# Substitutions in a minibinder against a Sphingomonadaceae peptidoglycan endopeptidase

Target peptidoglycan endopeptidase: MEEVLGRARALIGVRFRLHGRDPATGLDCVGLVALAIARPDVGPRGYALRMDDPMRAAGWAAAADLMAGTGAAGEIVLLRPAAGQLHLGIANGSGGIVHADAGLGRVVERPGPLPWPVLARWRIKGEG

Starting binder: MKFKTLKIRFLNKLKEQDIEGDDEDLKLKTEDLRQAIRDNGLGSPSNKADAYREDGYYIVVLQSTSKDALDEMMDLAFYLFGNKPYEDITKQ

The two are predicted to dock like this:
Amino acid sequence: MEEVLGRARALIGVRFRLHGRDPATGLDCVGLVALAIARPDVGPRGYALRMDDPMRAAGWAAAADLMAGTGAAGEIVLLRPAAGQLHLGIANGSGGIVHADAGLGRVVERPGPLPWPVLARWRIKGEG
Amino acid sequence: MKFKTLKIRFLNKLKEQDIEGDDEDLKLKTEDLRQAIRDNGLGSPSNKADAYREDGYYIVVLQSTSKDALDEMMDLAFYLFGNKPYEDITKQ
């Protein structure tokens, strides 16, 4: 968990790019999480940004062999910034997240409290 | 078929401290918006998205012959440019 957050924090400043998976060219919210959990090939398939069913994200988490979160730092957080929008971040342990923020154009750490509903939390199995 | 237009000013005023960075950000957001439109099955020539910077705000212009497509493109723009605050500046 601390390693996951540390990896996410190391990516602060990386440019946002839709479908981005390489920090040299940009990351989206899925790309950030994949790198933070050190599983760069894991991520939702076929996502199209407009995703309003959190059960599809839960299906991805199960396929990625993630465990239910406990509220700890370094967990993957599923958020709903608006109707028809789902978003991912890495919990910082103080009510905030590290995430790829499309509006700001880069990976940032946002302090809490979050202005968006948290729909789910996940953690990687064992030490990760 | 008549085109419907939606013009949105995103009211998160840009800081003057990085004007060149803001222009690059706008370019990339516009490319990502057009990609998102294609990804959502809206890649028809009748669906158009453009953006520019005016007075420290990003302005996004969306056009379509379909209201449903226009609404979907608006949601994509809100994700990529920010949800709120914004202003609809379409003149009809």

Every structure and effect on binding described here comes from computation, not experiment.

## p.Asp18Asn + p.Leu28Gln

The binder's loop residue Asp18 has no lasting target contact, while Leu28, in helix 1, rests against the target's Arg15 and Arg17. In silico, this variant underperforms the starting design by a wide margin. No reliable complex emerges. Leucine may suit the arginines' hydrocarbon stems better than glutamine does, though either substitution could be responsible.

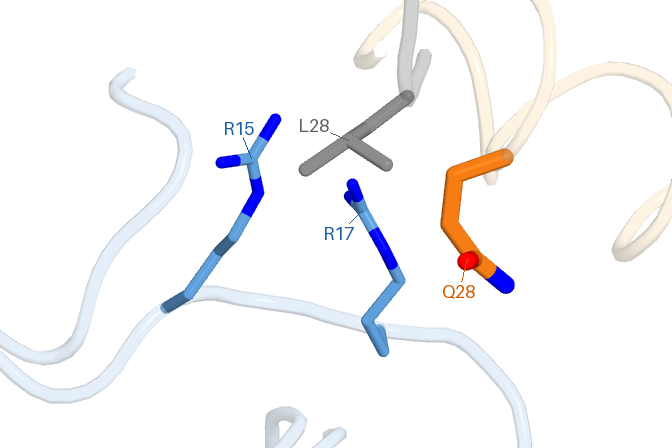
Close-up of p.Leu28Gln by target Arg15 and Arg17, with the old side chain gray, the new one orange and target residues blue. Here and below, any dashes link polar atoms that lie close in one sampled model; the text follows the consensus of the predictions, so the two can differ.

## p.Asp25Glu + p.Phe78Asn

Asp25 in helix 1 grazes target Gly105, and Phe78 in helix 2 grazes target Gln85. The pair underperforms in silico. Glu25 also brushes target Arg15, but Asn78 loses contact. Binder Glu31 gives up its salt bridge to target Arg17, which may outweigh a new backbone hydrogen bond from binder Asp75 to Gln85.

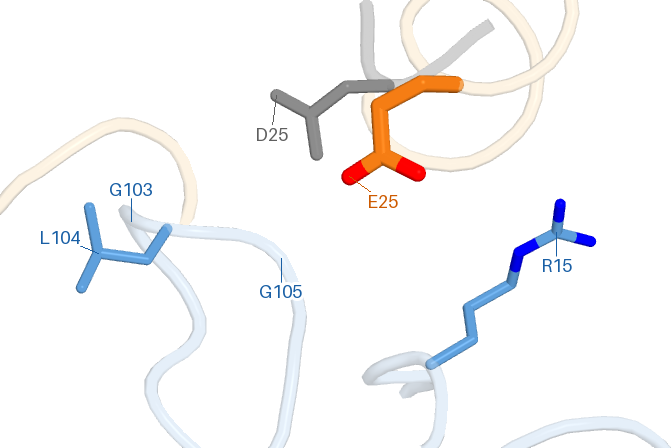
p.Asp25Glu near target Arg15 and Gly105.

## p.Glu31Trp + p.Leu80Val + p.Asn83Trp

Glu31 pairs with target Arg17, Leu80 in helix 2 nestles against target Phe16 and Leu49, and loop residue Asn83 hydrogen-bonds to target Gln85. The variant badly underperforms in silico, and its placement is uncertain. Bulky tryptophans replace polar partners while valine shortens a hydrophobic contact, and any of these could hurt.

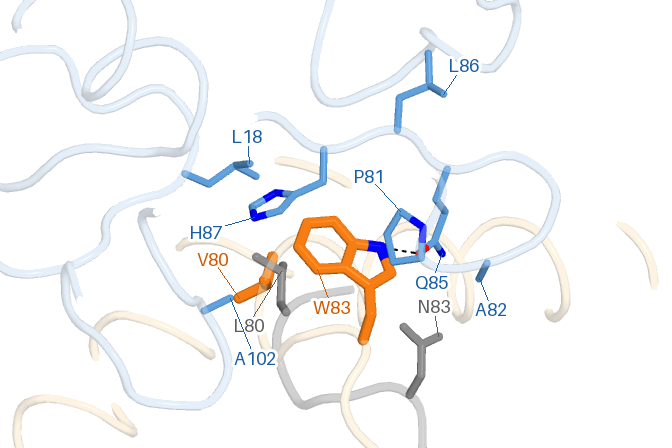
p.Asn83Trp and p.Leu80Val with target residues including Gln85, His87 and Ala102.

## p.Asp25Glu + p.Leu28Phe

Asp25 skims target Gly105, and Leu28 lies against target Arg15 and Arg17. This combination greatly underperforms in silico, with no dependable binding mode. Glu25 allowed a defined complex earlier, so suspicion falls on phenylalanine or on the pairing.

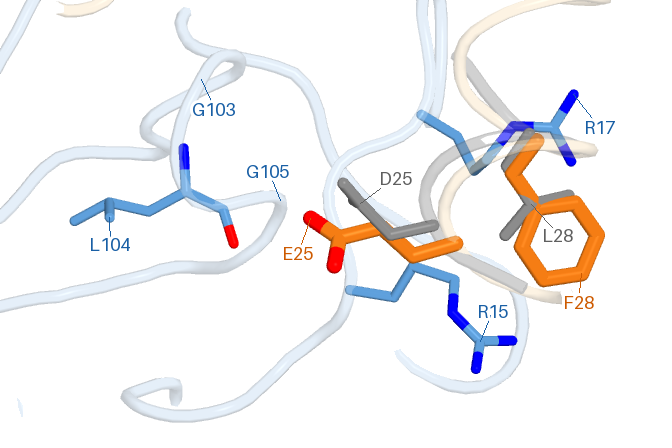
p.Leu28Phe and p.Asp25Glu, overlaid on the earlier pose, by target Arg15, Arg17 and Gly105.

## p.Leu28Gln + p.Glu72Asp + p.Phe81Arg

Leu28 contacts target Arg15 and Arg17. In helix 2, Glu72 forms a salt bridge with target Arg50, and Phe81 brushes target Gly103. Again the variant underperforms heavily in silico, and docking is unresolved. Gln28 recurs from an earlier large loss, making it a suspect, though it is never tested alone.

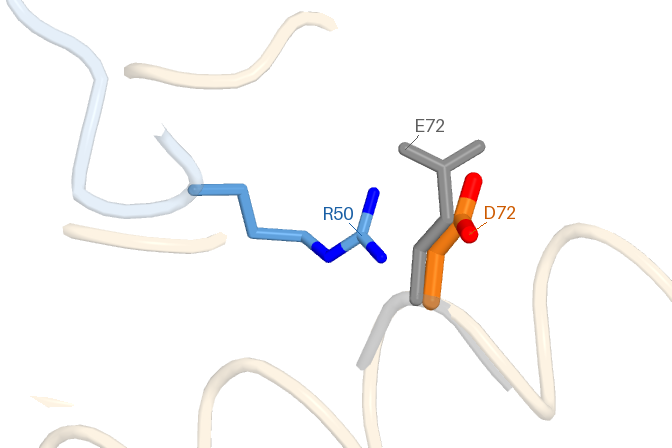
p.Glu72Asp, overlaid on the earlier pose, beside target Arg50.

## p.Asn40Glu + p.Phe78Leu

Asn40 in helix 1 leans on target Ala48, and Phe78 lightly touches target Gln85. The variant outperforms the starting design in silico and becomes the best design so far. Glu40 hydrogen-bonds to the backbone of target Leu49 and Arg50 and lies against Arg50, while Leu78 keeps the faint contact. A longer, charged side chain accepting backbone hydrogen bonds is a plausible, though unisolated, source of the gain.

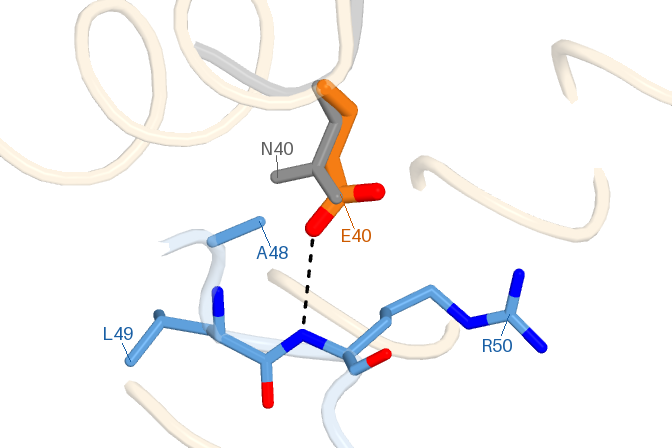
p.Asn40Glu beside target Ala48, Leu49 and Arg50.

## p.Asp25Gln + p.Glu31Asp + p.Ala36Gly

Within helix 1, Asp25 grazes target Gly105, Glu31 pairs with target Arg17, and Ala36 skims target Leu18 and Leu49. In silico, the variant greatly underperforms the best design so far. Gln25 remains peripheral, and Gly36 loses Leu49. Asp31 keeps the charge but not the salt bridge, suggesting that reach matters. Glycine may also loosen the helix.

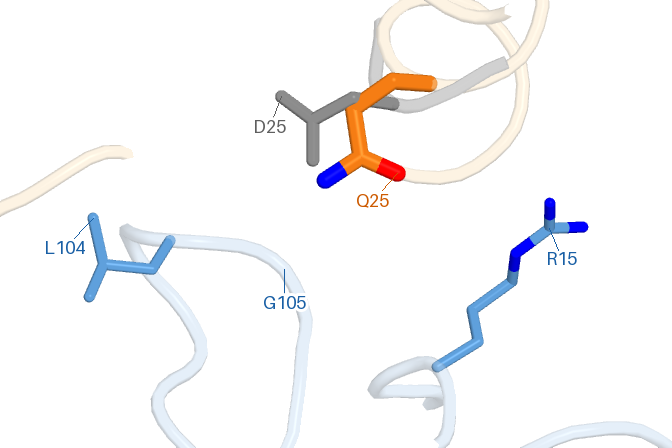
p.Asp25Gln near target Arg15, Leu104 and Gly105.

## p.Glu20Pro + p.Glu72Ala + p.Leu76Asp

Loop residue Glu20 has no persistent contact. Glu72 pairs with target Arg50, and Leu76 in helix 2 sits against target Leu49 and Arg50. Together these substitutions outperform the best design so far in silico and are carried forward.

Ala72 still touches Arg50, without a salt bridge, and Asp76 only grazes Leu49 and Arg50. The gains appear in the binder's loop: Pro20 brushes target Leu104 and Arg106, Ile19 settles against Leu104, and Asp18 forms a salt bridge and a backbone hydrogen bond with Arg106. Proline may stiffen the loop in a useful shape, although its contribution is not isolated.

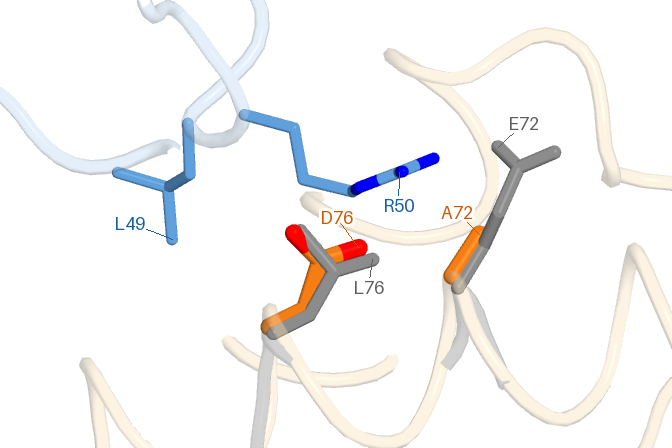
p.Leu76Asp and p.Glu72Ala beside target Leu49 and Arg50.

## p.Glu40Leu + p.Asp76Pro + p.Leu78Gln

Glu40 hydrogen-bonds to the backbone of target Arg50, Asp76 skims target Leu49 and Arg50, and Leu78 skims target Gln85. The result underperforms in silico. Leu40 still meets Arg50, but its side chain cannot hydrogen-bond. Pro76 only brushes Leu49 and may distort helix 2, while Gln78 stays marginal.

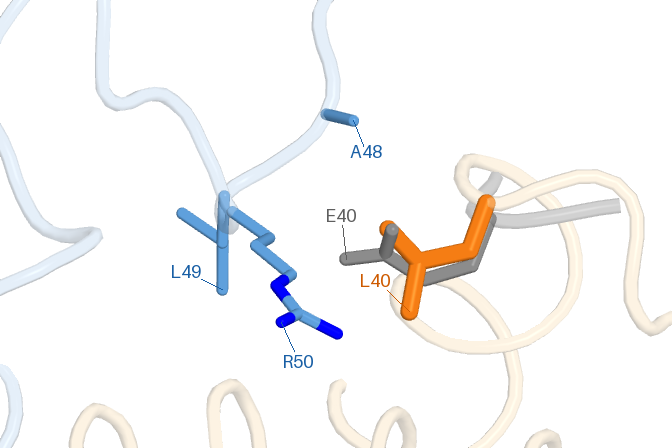
p.Glu40Leu beside target Ala48, Leu49 and Arg50.

## p.Glu24Met + p.Tyr79Arg

Glu24 in helix 1 grazes target Arg15. Tyr79 in helix 2 fits against target Leu49, Gln85 and Ala102 and hydrogen-bonds to target His87. The variant underperforms severely in silico, yielding no trustworthy complex. Losing tyrosine is the likelier cause, since flexible, charged arginine poorly mimics a flat ring tipped with a hydroxyl.

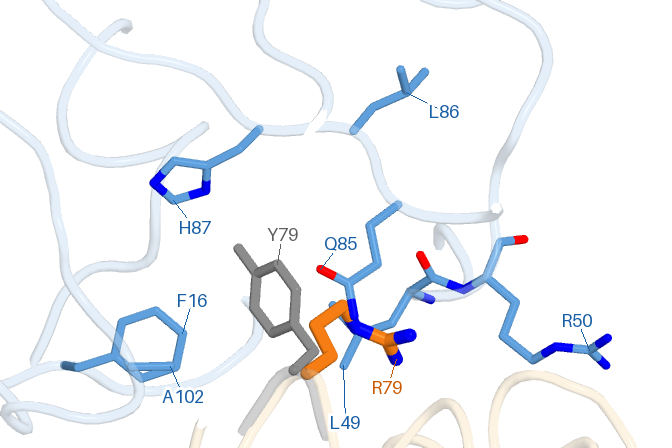
p.Tyr79Arg, overlaid on the earlier pose, among target Leu49, Gln85, His87 and Ala102.

## p.Gln17Met + p.Leu28Met + p.Glu31Gln

The binder's loop residue Gln17 brushes target Leu104, Leu28 contacts target Arg15 and Arg17, and Glu31 pairs with that same Arg17. This set underperforms in silico. Met28 preserves leucine's contacts, but neutral Gln31 loses the salt bridge and Met17 disengages. Binder Asp18 and Ile19 also release target Arg106 and Leu104, and these losses together probably explain the decline.

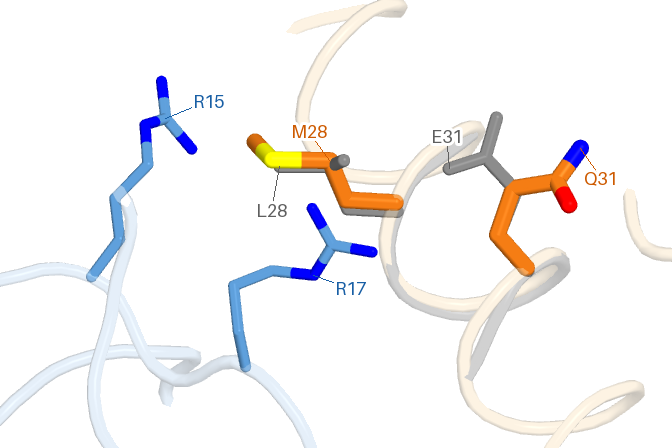
p.Leu28Met and p.Glu31Gln by target Arg15 and Arg17.

## p.Leu28Asp + p.Met74Tyr + p.Asp76Leu

Leu28 rests on target Arg15 and Arg17, Met74 in helix 2 has no regular contact, and Asp76 grazes target Leu49 and Arg50. In silico, the variant underperforms. Yet Asp28 forms salt bridges with the arginines and Leu76 regains its original packing, while Tyr74 stays uninvolved. Binder Ala36 loses target Leu49, and binder Asn83 loses its hydrogen bond to target Gln85. These mixed changes do not clearly explain the outcome.

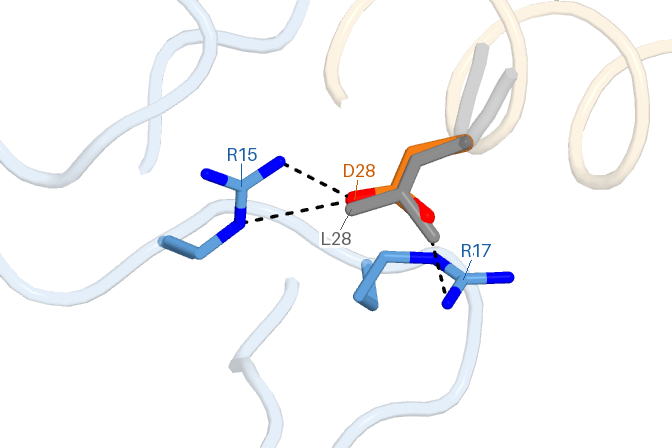
p.Leu28Asp by target Arg15 and Arg17.

## p.Leu28Tyr + p.Ala36Asp

Leu28 meets target Arg15 and Arg17, and Ala36 now tucks against target Leu49. The pair underperforms in silico. Tyr28 keeps the arginine contacts, so a ring can fit there. Asp36 lies against target Leu18 instead, placing a charge beside a hydrophobic side chain, probably at a cost. Binder Glu40 trades its backbone hydrogen bond with target Arg50 for a salt bridge.

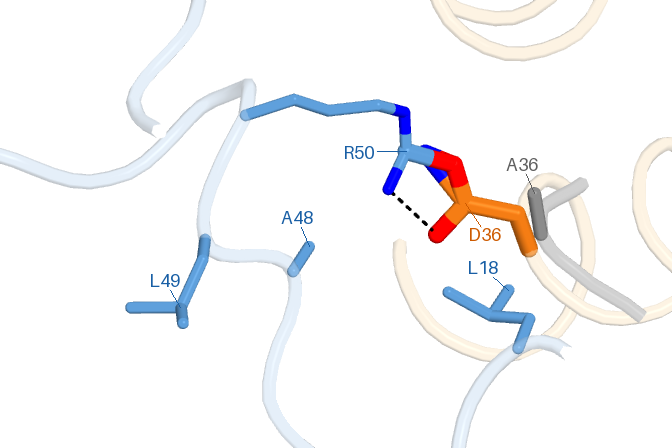
p.Ala36Asp among target Leu18, Ala48, Leu49 and Arg50.

## p.Ile19Leu + p.Lys29Leu + p.Leu78Ala

Binder Ile19 rests on target Leu104, Lys29 in helix 1 hydrogen-bonds to the backbone of target Ala102 and Gly103, and Leu78 brushes target Gln85. The variant underperforms sharply in silico. Leu19 and Ala78 lose contact, and Leu29, lacking an amine to donate to backbone carbonyls, merely skims Ala102. Binder Asp18 and Glu31 also lose their salt bridges, suggesting a wider loosening.

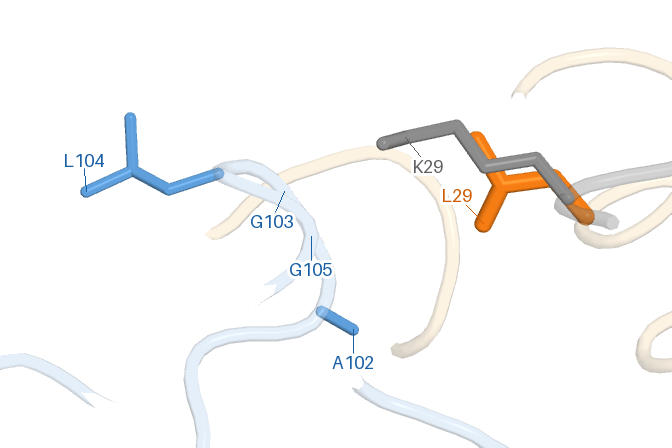
p.Lys29Leu beside target Ala102, Gly103 and Leu104.

## p.Lys29Leu + p.Asp39Glu + p.Glu40Asn

Lys29 bonds to the target backbone at Ala102 and Gly103, Asp39 in helix 1 hydrogen-bonds to target His19, and Glu40 bonds to the backbone of target Arg50. In silico, this variant underperforms by a large margin, with no settled orientation. Asn40 was tolerated in the starting design, so Leu29, seen in another large loss, or the longer Glu39 is more suspect.

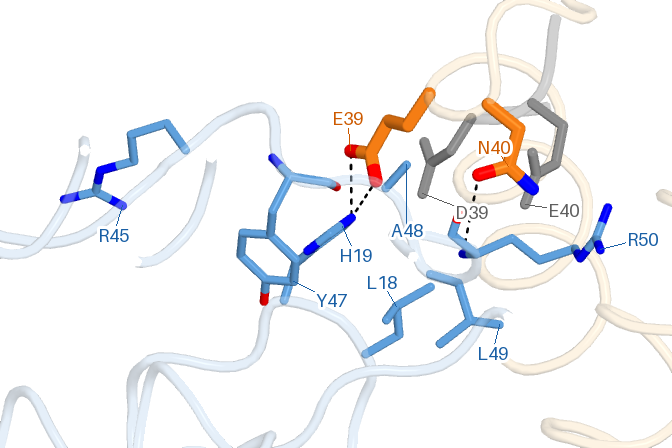
p.Asp39Glu and p.Glu40Asn near target His19, Ala48 and Arg50.

## p.Leu80Val + p.Phe81Leu

Leu80 sits against target Phe16 and Leu49, and Phe81 grazes target Gly103. Although both substitutions stay hydrophobic, the variant greatly underperforms in silico and cannot be placed reliably. Shorter, β-branched valine may underfill the site and weaken the helix, consistent with the earlier Val80 variant, but Leu81 could contribute.

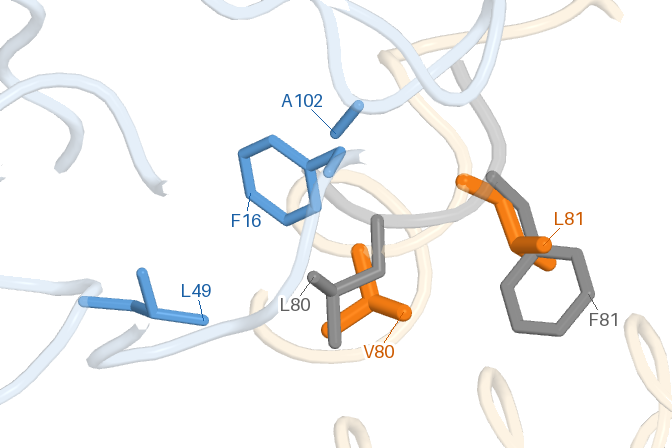
p.Leu80Val and p.Phe81Leu near target Phe16, Leu49 and Ala102.

## The resulting design

The best design overall carries p.Glu20Pro + p.Asn40Glu + p.Glu72Ala + p.Leu76Asp + p.Phe78Leu. It far outperforms the starting design in silico, and its interface is predicted with confidence.

Final binder: MKFKTLKIRFLNKLKEQDIPGDDEDLKLKTEDLRQAIRDEGLGSPSNKADAYREDGYYIVVLQSTSKDALDAMMDDALYLFGNKPYEDITKQ

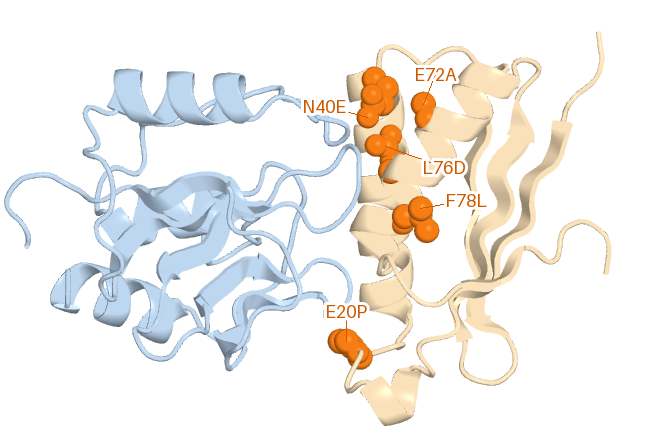
The final complex, with the target pale blue, the binder pale orange and side chains that differ from the start as orange spheres.

## What this target wants from a binder

The predictions favor acidic side chains facing the target's arginines: binder Asp18 at Arg106, Glu31 and Asp32 at Arg17, and Asp75 at Arg50. They also favor hydrogen-bonding groups, with binder Lys29 and Glu40 reaching the target's backbone, Asp39 meeting His19 and Asn83 meeting Gln85.

Binder Tyr79 and Leu80 supply aromatic and aliphatic packing around target Leu49, with small Ala36 alongside. Binder Leu28 covers target Arg15 and Arg17, and binder Ile19 covers target Leu104, in a loop that Pro20 may steady. Binder positions 72 and 76 can give up a salt bridge and close packing, at least alongside Pro20.

Because substitutions always come in groups, the cautions are inferences. The predictions argue against replacing binder Leu28, Lys29 or Tyr79, shortening or neutralizing Glu31, putting glycine or a charge at position 36, and shrinking Leu80.